# Fitting a nanobody to a winged helix-turn-helix protein

A phenylalanine on a strand near the start of the chain marks this site, with a helical glutamate close by. The target is a winged helix-turn-helix domain-containing protein from Pseudomonas, possibly one domain of it. All structures and binding outcomes here are computed, and none has been measured.

Target sequence: MFGFSYADICLSALTRQVVCNARCVRLKPTGFNMLVFLMENAEQIVSRESLLFNVWGYSFDPGTKILEVQLNYLRKNLVTLQSSIVIQTIRGRGLRLYRSDVR

Starting nanobody: EVQLVESGGGLVQPGGSLRLSCAASGFTISYRYMAWFRQAPGKEREGVSGIRSDGGFTYYADSVKGRFTISSDNAKNTVYLQMNSLRPEDTAVYYCARTRGLLSVFRGDTSGAYWGKGTLVTVSS

Predicted starting complex, target first:
Amino acid sequence: MFGFSYADICLSALTRQVVCNARCVRLKPTGFNMLVFLMENAEQIVSRESLLFNVWGYSFDPGTKILEVQLNYLRKNLVTLQSSIVIQTIRGRGLRLYRSDVR
Amino acid sequence: EVQLVESGGGLVQPGGSLRLSCAASGFTISYRYMAWFRQAPGKEREGVSGIRSDGGFTYYADSVKGRFTISSDNAKNTVYLQMNSLRPEDTAVYYCARTRGLLSVFRGDTSGAYWGKGTLVTVSS
Repeated sequence: MFGFSYADICLSALTRQVVCNARCVRLKPTGFNMLVFLMENAEQIVSRESLLFNVWGYSFDPGTKILEVQLNYLRKNLVTLQSSIVIQTIRGRGLRLYRSDVR
Repeated sequence: EVQLVESGGGLVQPGGSLRLSCAASGFTISYRYMAWFRQAPGKEREGVSGIRSDGGFTYYADSVKGRFTISSDNAKNTVYLQMNSLRPEDTAVYYCARTRGLLSVFRGDTSGAYWGKGTLVTVSS
């Protein structure tokens, strides 16, 4: 049931499972949605405002750390998966998801 | 004016193949989310497959994965759906769409999408 694919990762939206090689994690709903949104915009810088709107539905910045909490959560899971995918913080601009194994 | 024109539908026997084309005009498909939906008589429209036009991110519904392949040719501004091992349950009108993202294709979320007029695929012996 892994209908979505990017780089070394396949995902199931039904189960929120993410697979890389033989490793698998199940993400919480918000983390899964954030990962898919970043993958949909791979290699492009995605602003905080865009993430707040597309992941949480906020048309304003609530001033909380909800984005940072989810970012840390996703990074931990990508390490567990040993994926080549990196979520990079671009100072003052936003986040960028990319493949570290492609130069 | 945004236009999406599907072609390639027809009558085919079970086990056969068809290739659908979707010619886009009024915008460049580069870095856009393009998708195929289908609607069988009496059924709700469902997402079949989607692609970010650079080919890096794809979606397939479970019912078609392994049999259908979505692709794009950015130079021709065209999206394709190669349909192999066709089954009677694949009979439907197939619609090309420009969507907000691939998760919307999975969820069947049609808000904000641009649609073609559809092309009929009939799979029958």

Numbering is sequential along each chain rather than by an antibody scheme. Every replacement is in the binder, and each mutant is compared with the parent sequence, the best design so far.

## Mutant 1

Problem: Binder Y59 in CDR2 rests against target G3 and F4, and binder F106 in CDR3 against target F4, A13 and L14. How would Y59L with F106I change engagement?

Solution: Predicted engagement weakens, and the parent sequence stays. No reliable pose emerges. Both replacements remove a ring beside target F4, which may cost packing, but their effects cannot be separated.

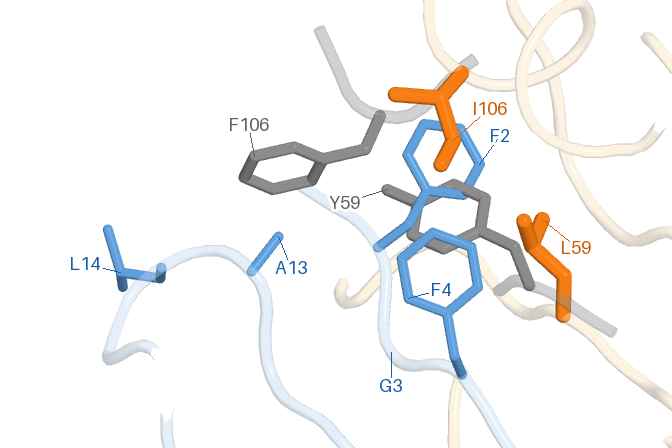
Y59L and F106I near target G3, F4, A13 and L14, with old side chains gray, new ones orange and target residues blue. Dashes in these pictures mark polar contacts in a single prediction; the discussion ignores those that don't recur across predictions.

## Mutant 2

Problem: In CDR3, binder G101 grazes target E40, while binder L102 touches target F4 and hydrogen-bonds through its backbone to target E40. Does G101A with L102M strengthen the hold?

Solution: No, predicted binding gets weaker, and both are dropped. The binder's placement is uncertain. Alanine could restrict the loop, or methionine could fit less snugly.

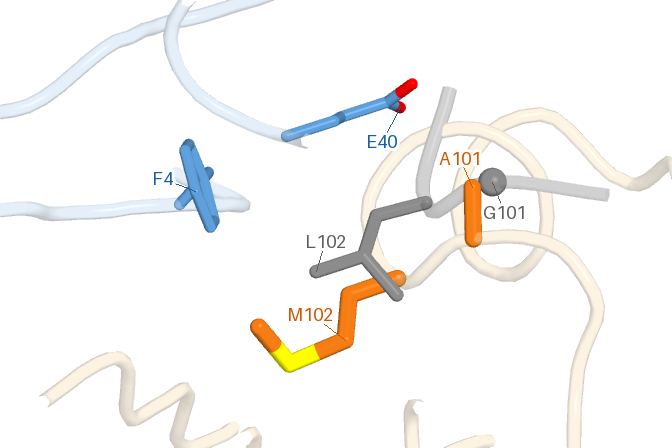
G101A and L102M with target F4 and E40.

## Mutant 3

Problem: Binder T58 in CDR2 shares a backbone-to-backbone hydrogen bond with target S5. Predict the outcome of T58A on complex formation.

Solution: Complex formation is predicted to be disfavoured, so threonine stays. No dependable pose results. Alanine can make the same backbone bond, so threonine may help by supporting the strand's shape.

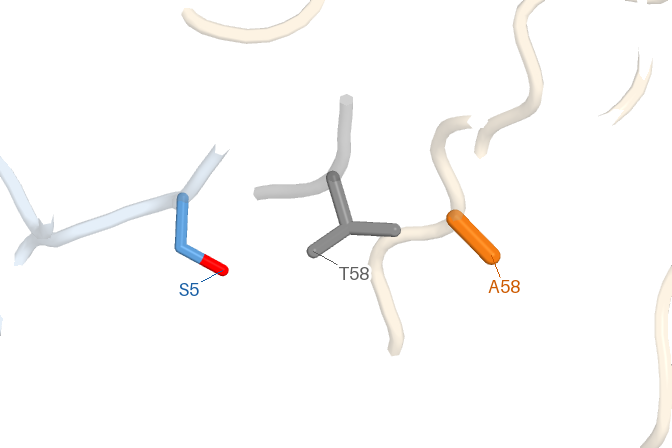
T58A beside target S5.

## Mutant 4

Problem: Binder T58 pairs with target S5, and binder L102 contacts target F4 and E40. If we make T58I and L102D, do we lose affinity?

Solution: Yes, predicted affinity falls sharply, and neither is kept. The pose is unresolved. Aspartate would bring negative charge near target E40 and remove a nonpolar contact, though isoleucine may share the blame.

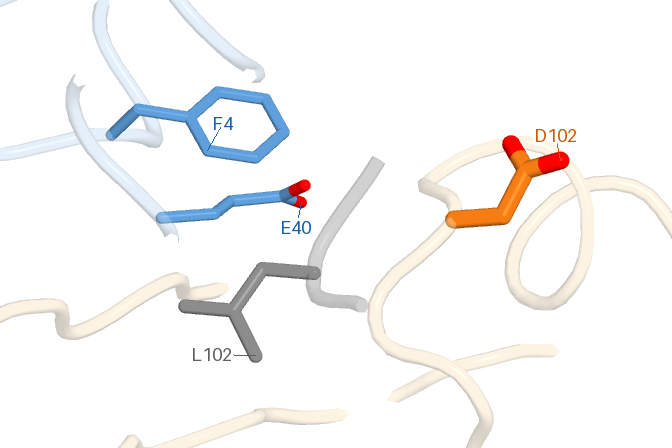
L102D laid onto the parent's pose, with target F4 and E40.

## Mutant 5

Problem: Binder L103 in CDR3 lies against target F4 and V36, and its backbone bonds to target E40. How would you describe the impact of L103F?

Solution: Positive, by prediction, and this mutant becomes the parent sequence. Phenylalanine keeps those contacts and also presses against target E40. The larger side chain probably covers this mostly nonpolar patch more fully.

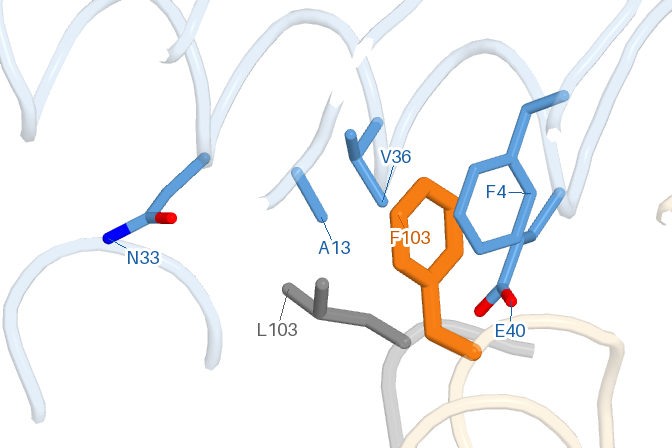
L103F among target F4, A13, V36 and E40.

## Mutant 6

Problem: Binder L102 still touches target F4 and bonds to target E40. How would L102M alone change engagement?

Solution: Predicted engagement weakens greatly, so leucine stays. No convincing pose is found. Methionine is similarly nonpolar, which suggests that leucine's branched shape matters.

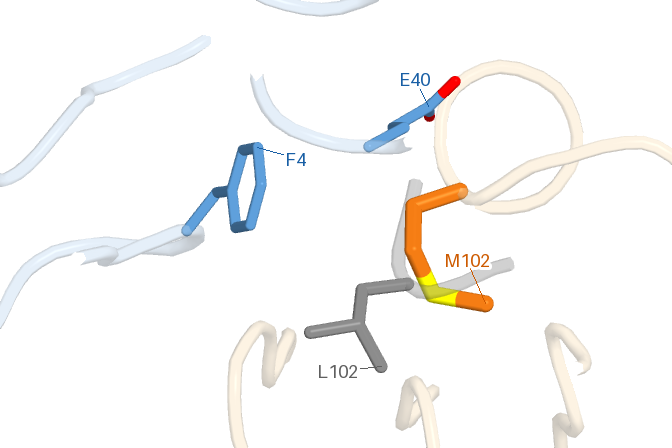
L102M near target F4 and E40.

## Mutant 7

Problem: Binder G101 skims target E40, and binder F103 contacts target F4, V36 and E40. Does G101N with F103Y strengthen the hold?

Solution: No, predicted binding gets much weaker, and the parent sequence stands. The complex is too uncertain to interpret. Asparagine might crowd the loop, or tyrosine's hydroxyl might suit the nonpolar patch poorly.

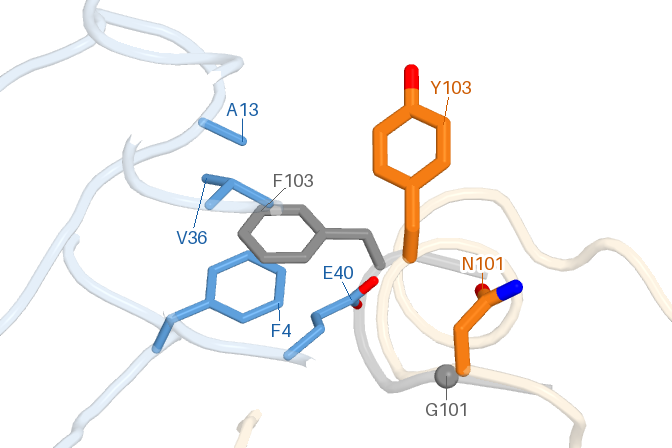
G101N and F103Y laid onto the parent's pose, with target F4, A13, V36 and E40.

## Mutant 8

Problem: Binder L102 meets target F4 with its side chain and target E40 with its backbone. Predict the outcome of L102R.

Solution: Complex formation is predicted to be strongly disfavoured, and arginine is discarded. No trustworthy pose appears. Any attraction to the glutamate apparently fails to make up for losing leucine's fit.

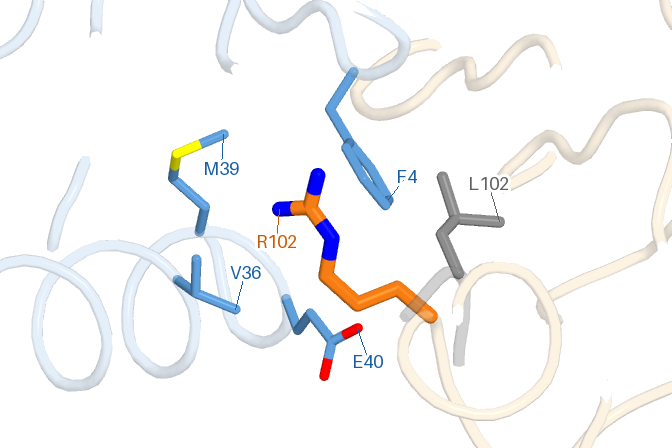
L102R laid onto the parent's pose, with target F4, V36, M39 and E40.

## Mutant 9

Problem: Binder Y33 in CDR1 leans on target E40 and hydrogen-bonds to its backbone. Binder F106 touches target F4, A13 and L14. If we make Y33F and F106R, do we lose affinity?

Solution: Yes, predicted affinity falls, and both are dropped. The binding mode is unclear. Phenylalanine lacks the hydrogen-bonding hydroxyl, and arginine brings charge to a nonpolar surface, so either could be responsible.

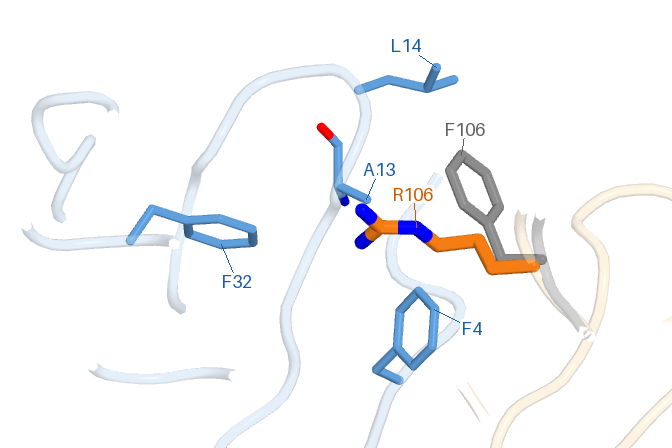
F106R laid onto the parent's pose, with target F4, A13, L14 and F32.

## Mutant 10

Problem: Binder Y33 still bonds to target E40, and binder F106 still meets target F4, A13 and L14. How would you describe the impact of Y33N with F106Y?

Solution: Strongly positive, by prediction, and both enter the parent sequence. Binder N33 keeps the bond to the target E40 backbone, while binder Y106 touches target F4 and A13 but not L14. Binder R52 gains a hydrogen bond and packing with target E40, and binder Y31 reaches target Q44. Binder L102 loses contact with target F4, and binder F103 stops pressing on target E40.

The smaller asparagine may give binder R52 room, but neither replacement can be credited alone.

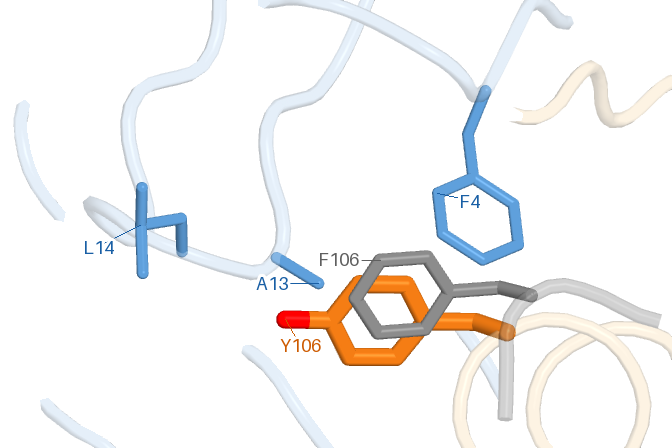
F106Y with target F4, A13 and L14.

## Mutant 11

Problem: Binder Y59 covers target G3 and F4. How would Y59N change engagement?

Solution: Predicted engagement weakens greatly, and tyrosine stays. The binder finds no settled placement. Leucine also appears in a losing mutant here, so a broad, flat ring plausibly suits the surface that glycine leaves open.

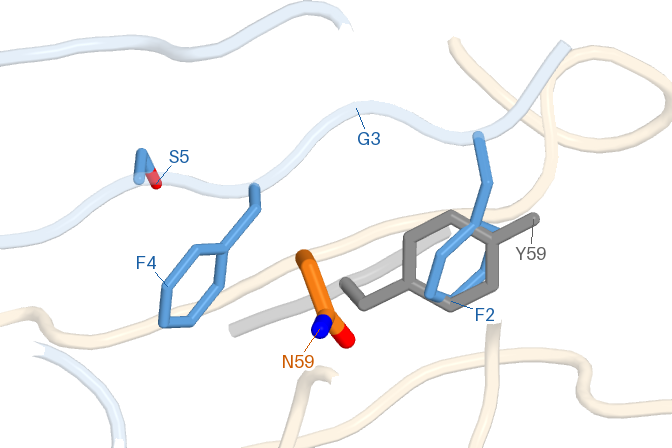
Y59N beside target F2, G3, F4 and S5.

## Mutant 12

Problem: Binder F57 in CDR2 nestles between target strand residues F4, S5 and Y6 and helix residues V36, M39 and E40. Does F57I strengthen the hold?

Solution: No, predicted binding gets much weaker, so the parent sequence remains. No firm pose is obtained. Isoleucine probably lacks the reach and flat face to span strand and helix.

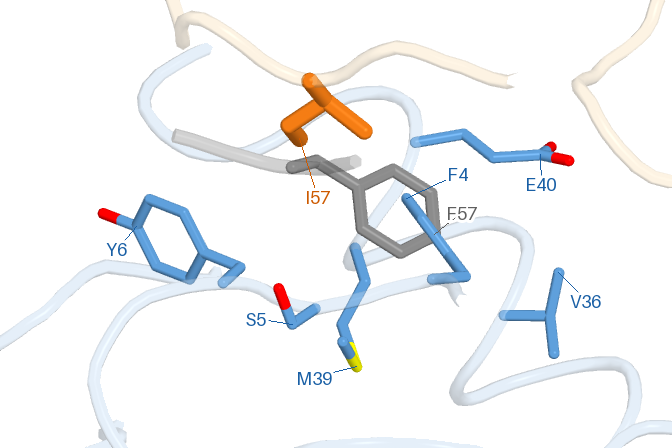
F57I among target F4, S5, Y6, V36, M39 and E40.

## Mutant 13

Problem: Binder F57 bridges that strand and helix, while binder L102 now makes only its backbone bond to target E40. Predict the outcome of F57M with L102F.

Solution: Complex formation is predicted to be strongly disfavoured, and neither is adopted. The arrangement is uncertain. Both positions suffer from single replacements too, so either change could spoil the fit.

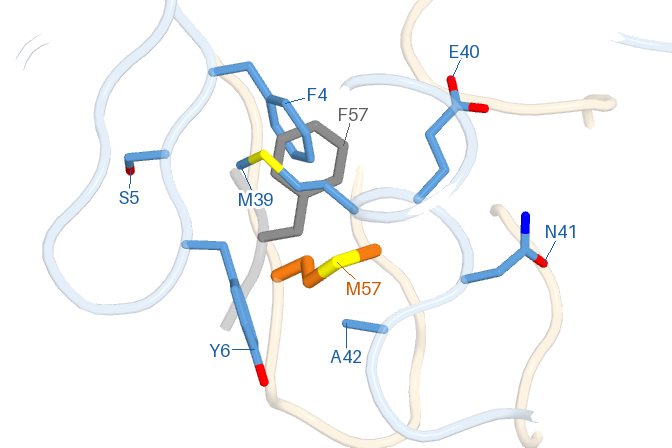
F57M near target F4, Y6, M39 and E40.

## Mutant 14

Problem: Binder Y31 in CDR1 rests on target Q44. Binder F103 touches target F4, A13 and V36 and bonds to target E40. If we make Y31N and F103M, do we lose affinity?

Solution: No, predicted affinity rises substantially, and this becomes the parent sequence. Binder N31 only brushes target Q44. Binder M103 keeps the ring's contacts and adds target F32, while binder L102 regains target F4. Flexible methionine may follow the nonpolar surface better, though its contribution is not isolated.

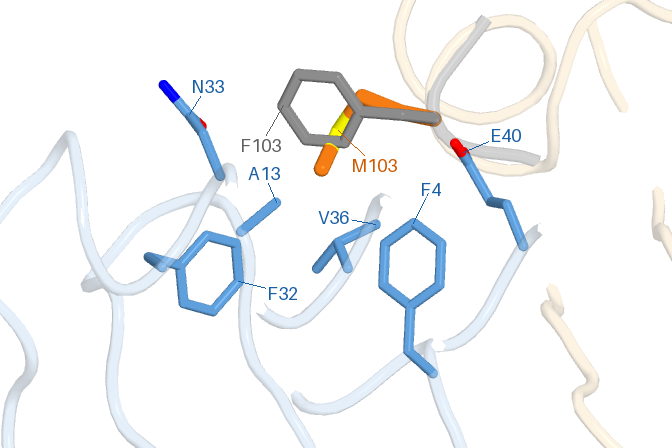
F103M among target F4, A13, F32, V36 and E40.

## Mutant 15

Problem: Binder L102 again touches target F4 and bonds to target E40. How would you describe the impact of L102R with binder M103 next door?

Solution: Strongly negative, by prediction, so leucine stays. A credible pose is again missing. The changed neighbour does not appear to make room for a long, charged side chain.

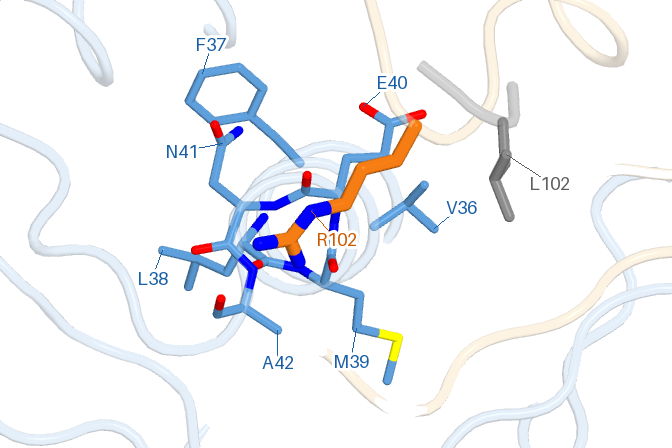
L102R laid onto the parent's pose, with target V36, M39, E40 and N41.

## Mutant 16

Problem: Binder N33 touches target E40 and bonds to its backbone. Binder G56 in CDR2 lightly brushes target S5 and Y6. How would N33S with G56L change engagement?

Solution: Predicted engagement weakens, and both are dropped. Binder L56 meets target Y6 and E43, and binder N31 bonds to target Q44, but binder S33 has no lasting contact. Serine may be too short to reach target E40, or losing glycine may strain CDR2.

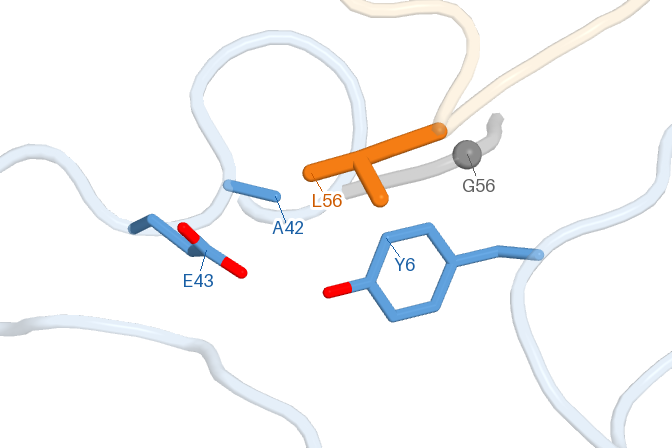
G56L with target Y6, A42 and E43.

## Mutant 17

Problem: Binder N31 grazes target Q44, and binder G101 grazes target E40. Does N31R with G101Q strengthen the hold?

Solution: No, predicted binding gets much weaker, and the parent sequence stands. Binder R31 still hardly reaches target Q44. Binder Q101 presses on target E40, but binder N33 loses its bond there and binder L102 leaves target F4. Glutamine may displace its neighbours, although arginine's part is unknown.

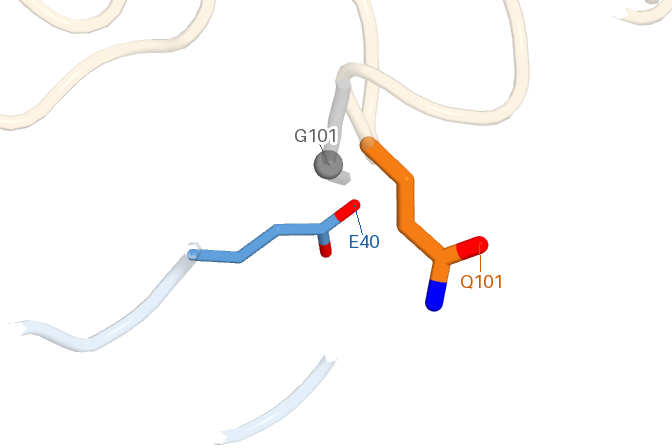
G101Q beside target E40.

## Mutant 18

Problem: Binder N33 lies against target E40 and hydrogen-bonds to its backbone. Predict the outcome of N33R.

Solution: Complex formation is predicted to be disfavoured, so asparagine stays. Arginine keeps that bond and adds one to target N41. However, binder R33 and R52 no longer pack against target E40, and binder F57 loses target V36. The long side chain seemingly gains its bond at the cost of nearby packing.

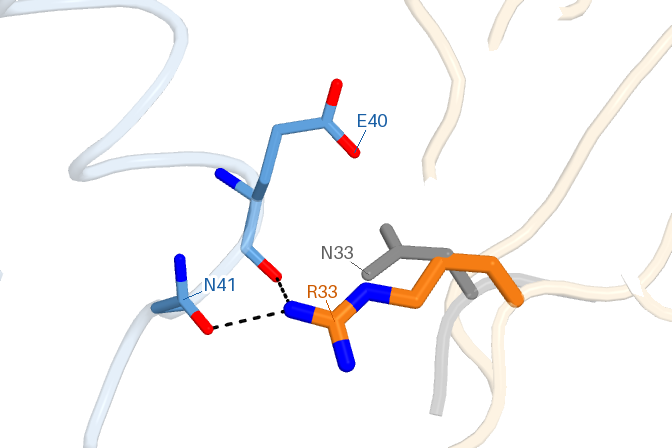
N33R with target E40 and N41.

## What this target wants from a binder

The best design is mutant 14, carrying Y31N, Y33N, L103M and F106Y relative to the start. It is predicted to bind far better, with a confidently modelled interface.

Best sequence: EVQLVESGGGLVQPGGSLRLSCAASGFTISNRNMAWFRQAPGKEREGVSGIRSDGGFTYYADSVKGRFTISSDNAKNTVYLQMNSLRPEDTAVYYCARTRGLMSVYRGDTSGAYWGKGTLVTVSS

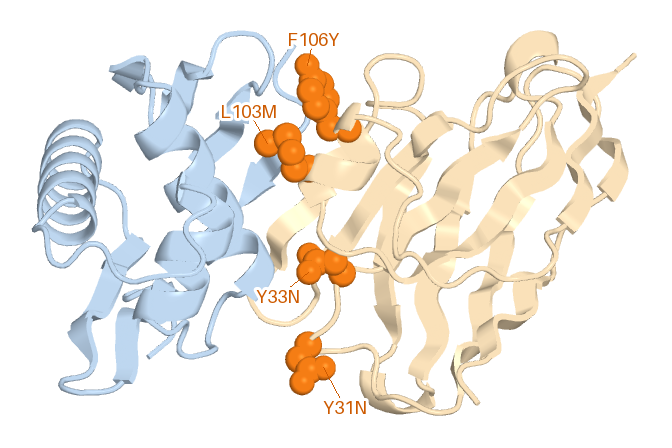
The final complex, with the target pale blue, the binder pale orange and side chains that differ from the start as orange spheres.

The predictions favour nonpolar cover around target F4. Binder F57 and Y59 do best as rings, and position 102 as leucine. Position 103 suits a sizeable nonpolar side chain, with methionine reaching target F32. Both favoured residues at 106 are aromatic, though that position is never changed alone.

They also favour hydrogen bonds around target E40: binder N33 and R52 bond to its backbone, while the backbones of binder L102 and M103 bond to the residue from CDR3. A compact polar side chain at 33 and glycine at 101 appear to leave room for this arrangement. Along the target strand, binder T58 and Y60 pair backbone to backbone with target S5 and G3.

By these predictions, avoid removing the rings at 57 and 59, replacing T58 or L102, enlarging G101, or adding arginine at 33 or 102 simply because a target glutamate lies nearby. A new contact can cost more than it brings when it disturbs existing ones.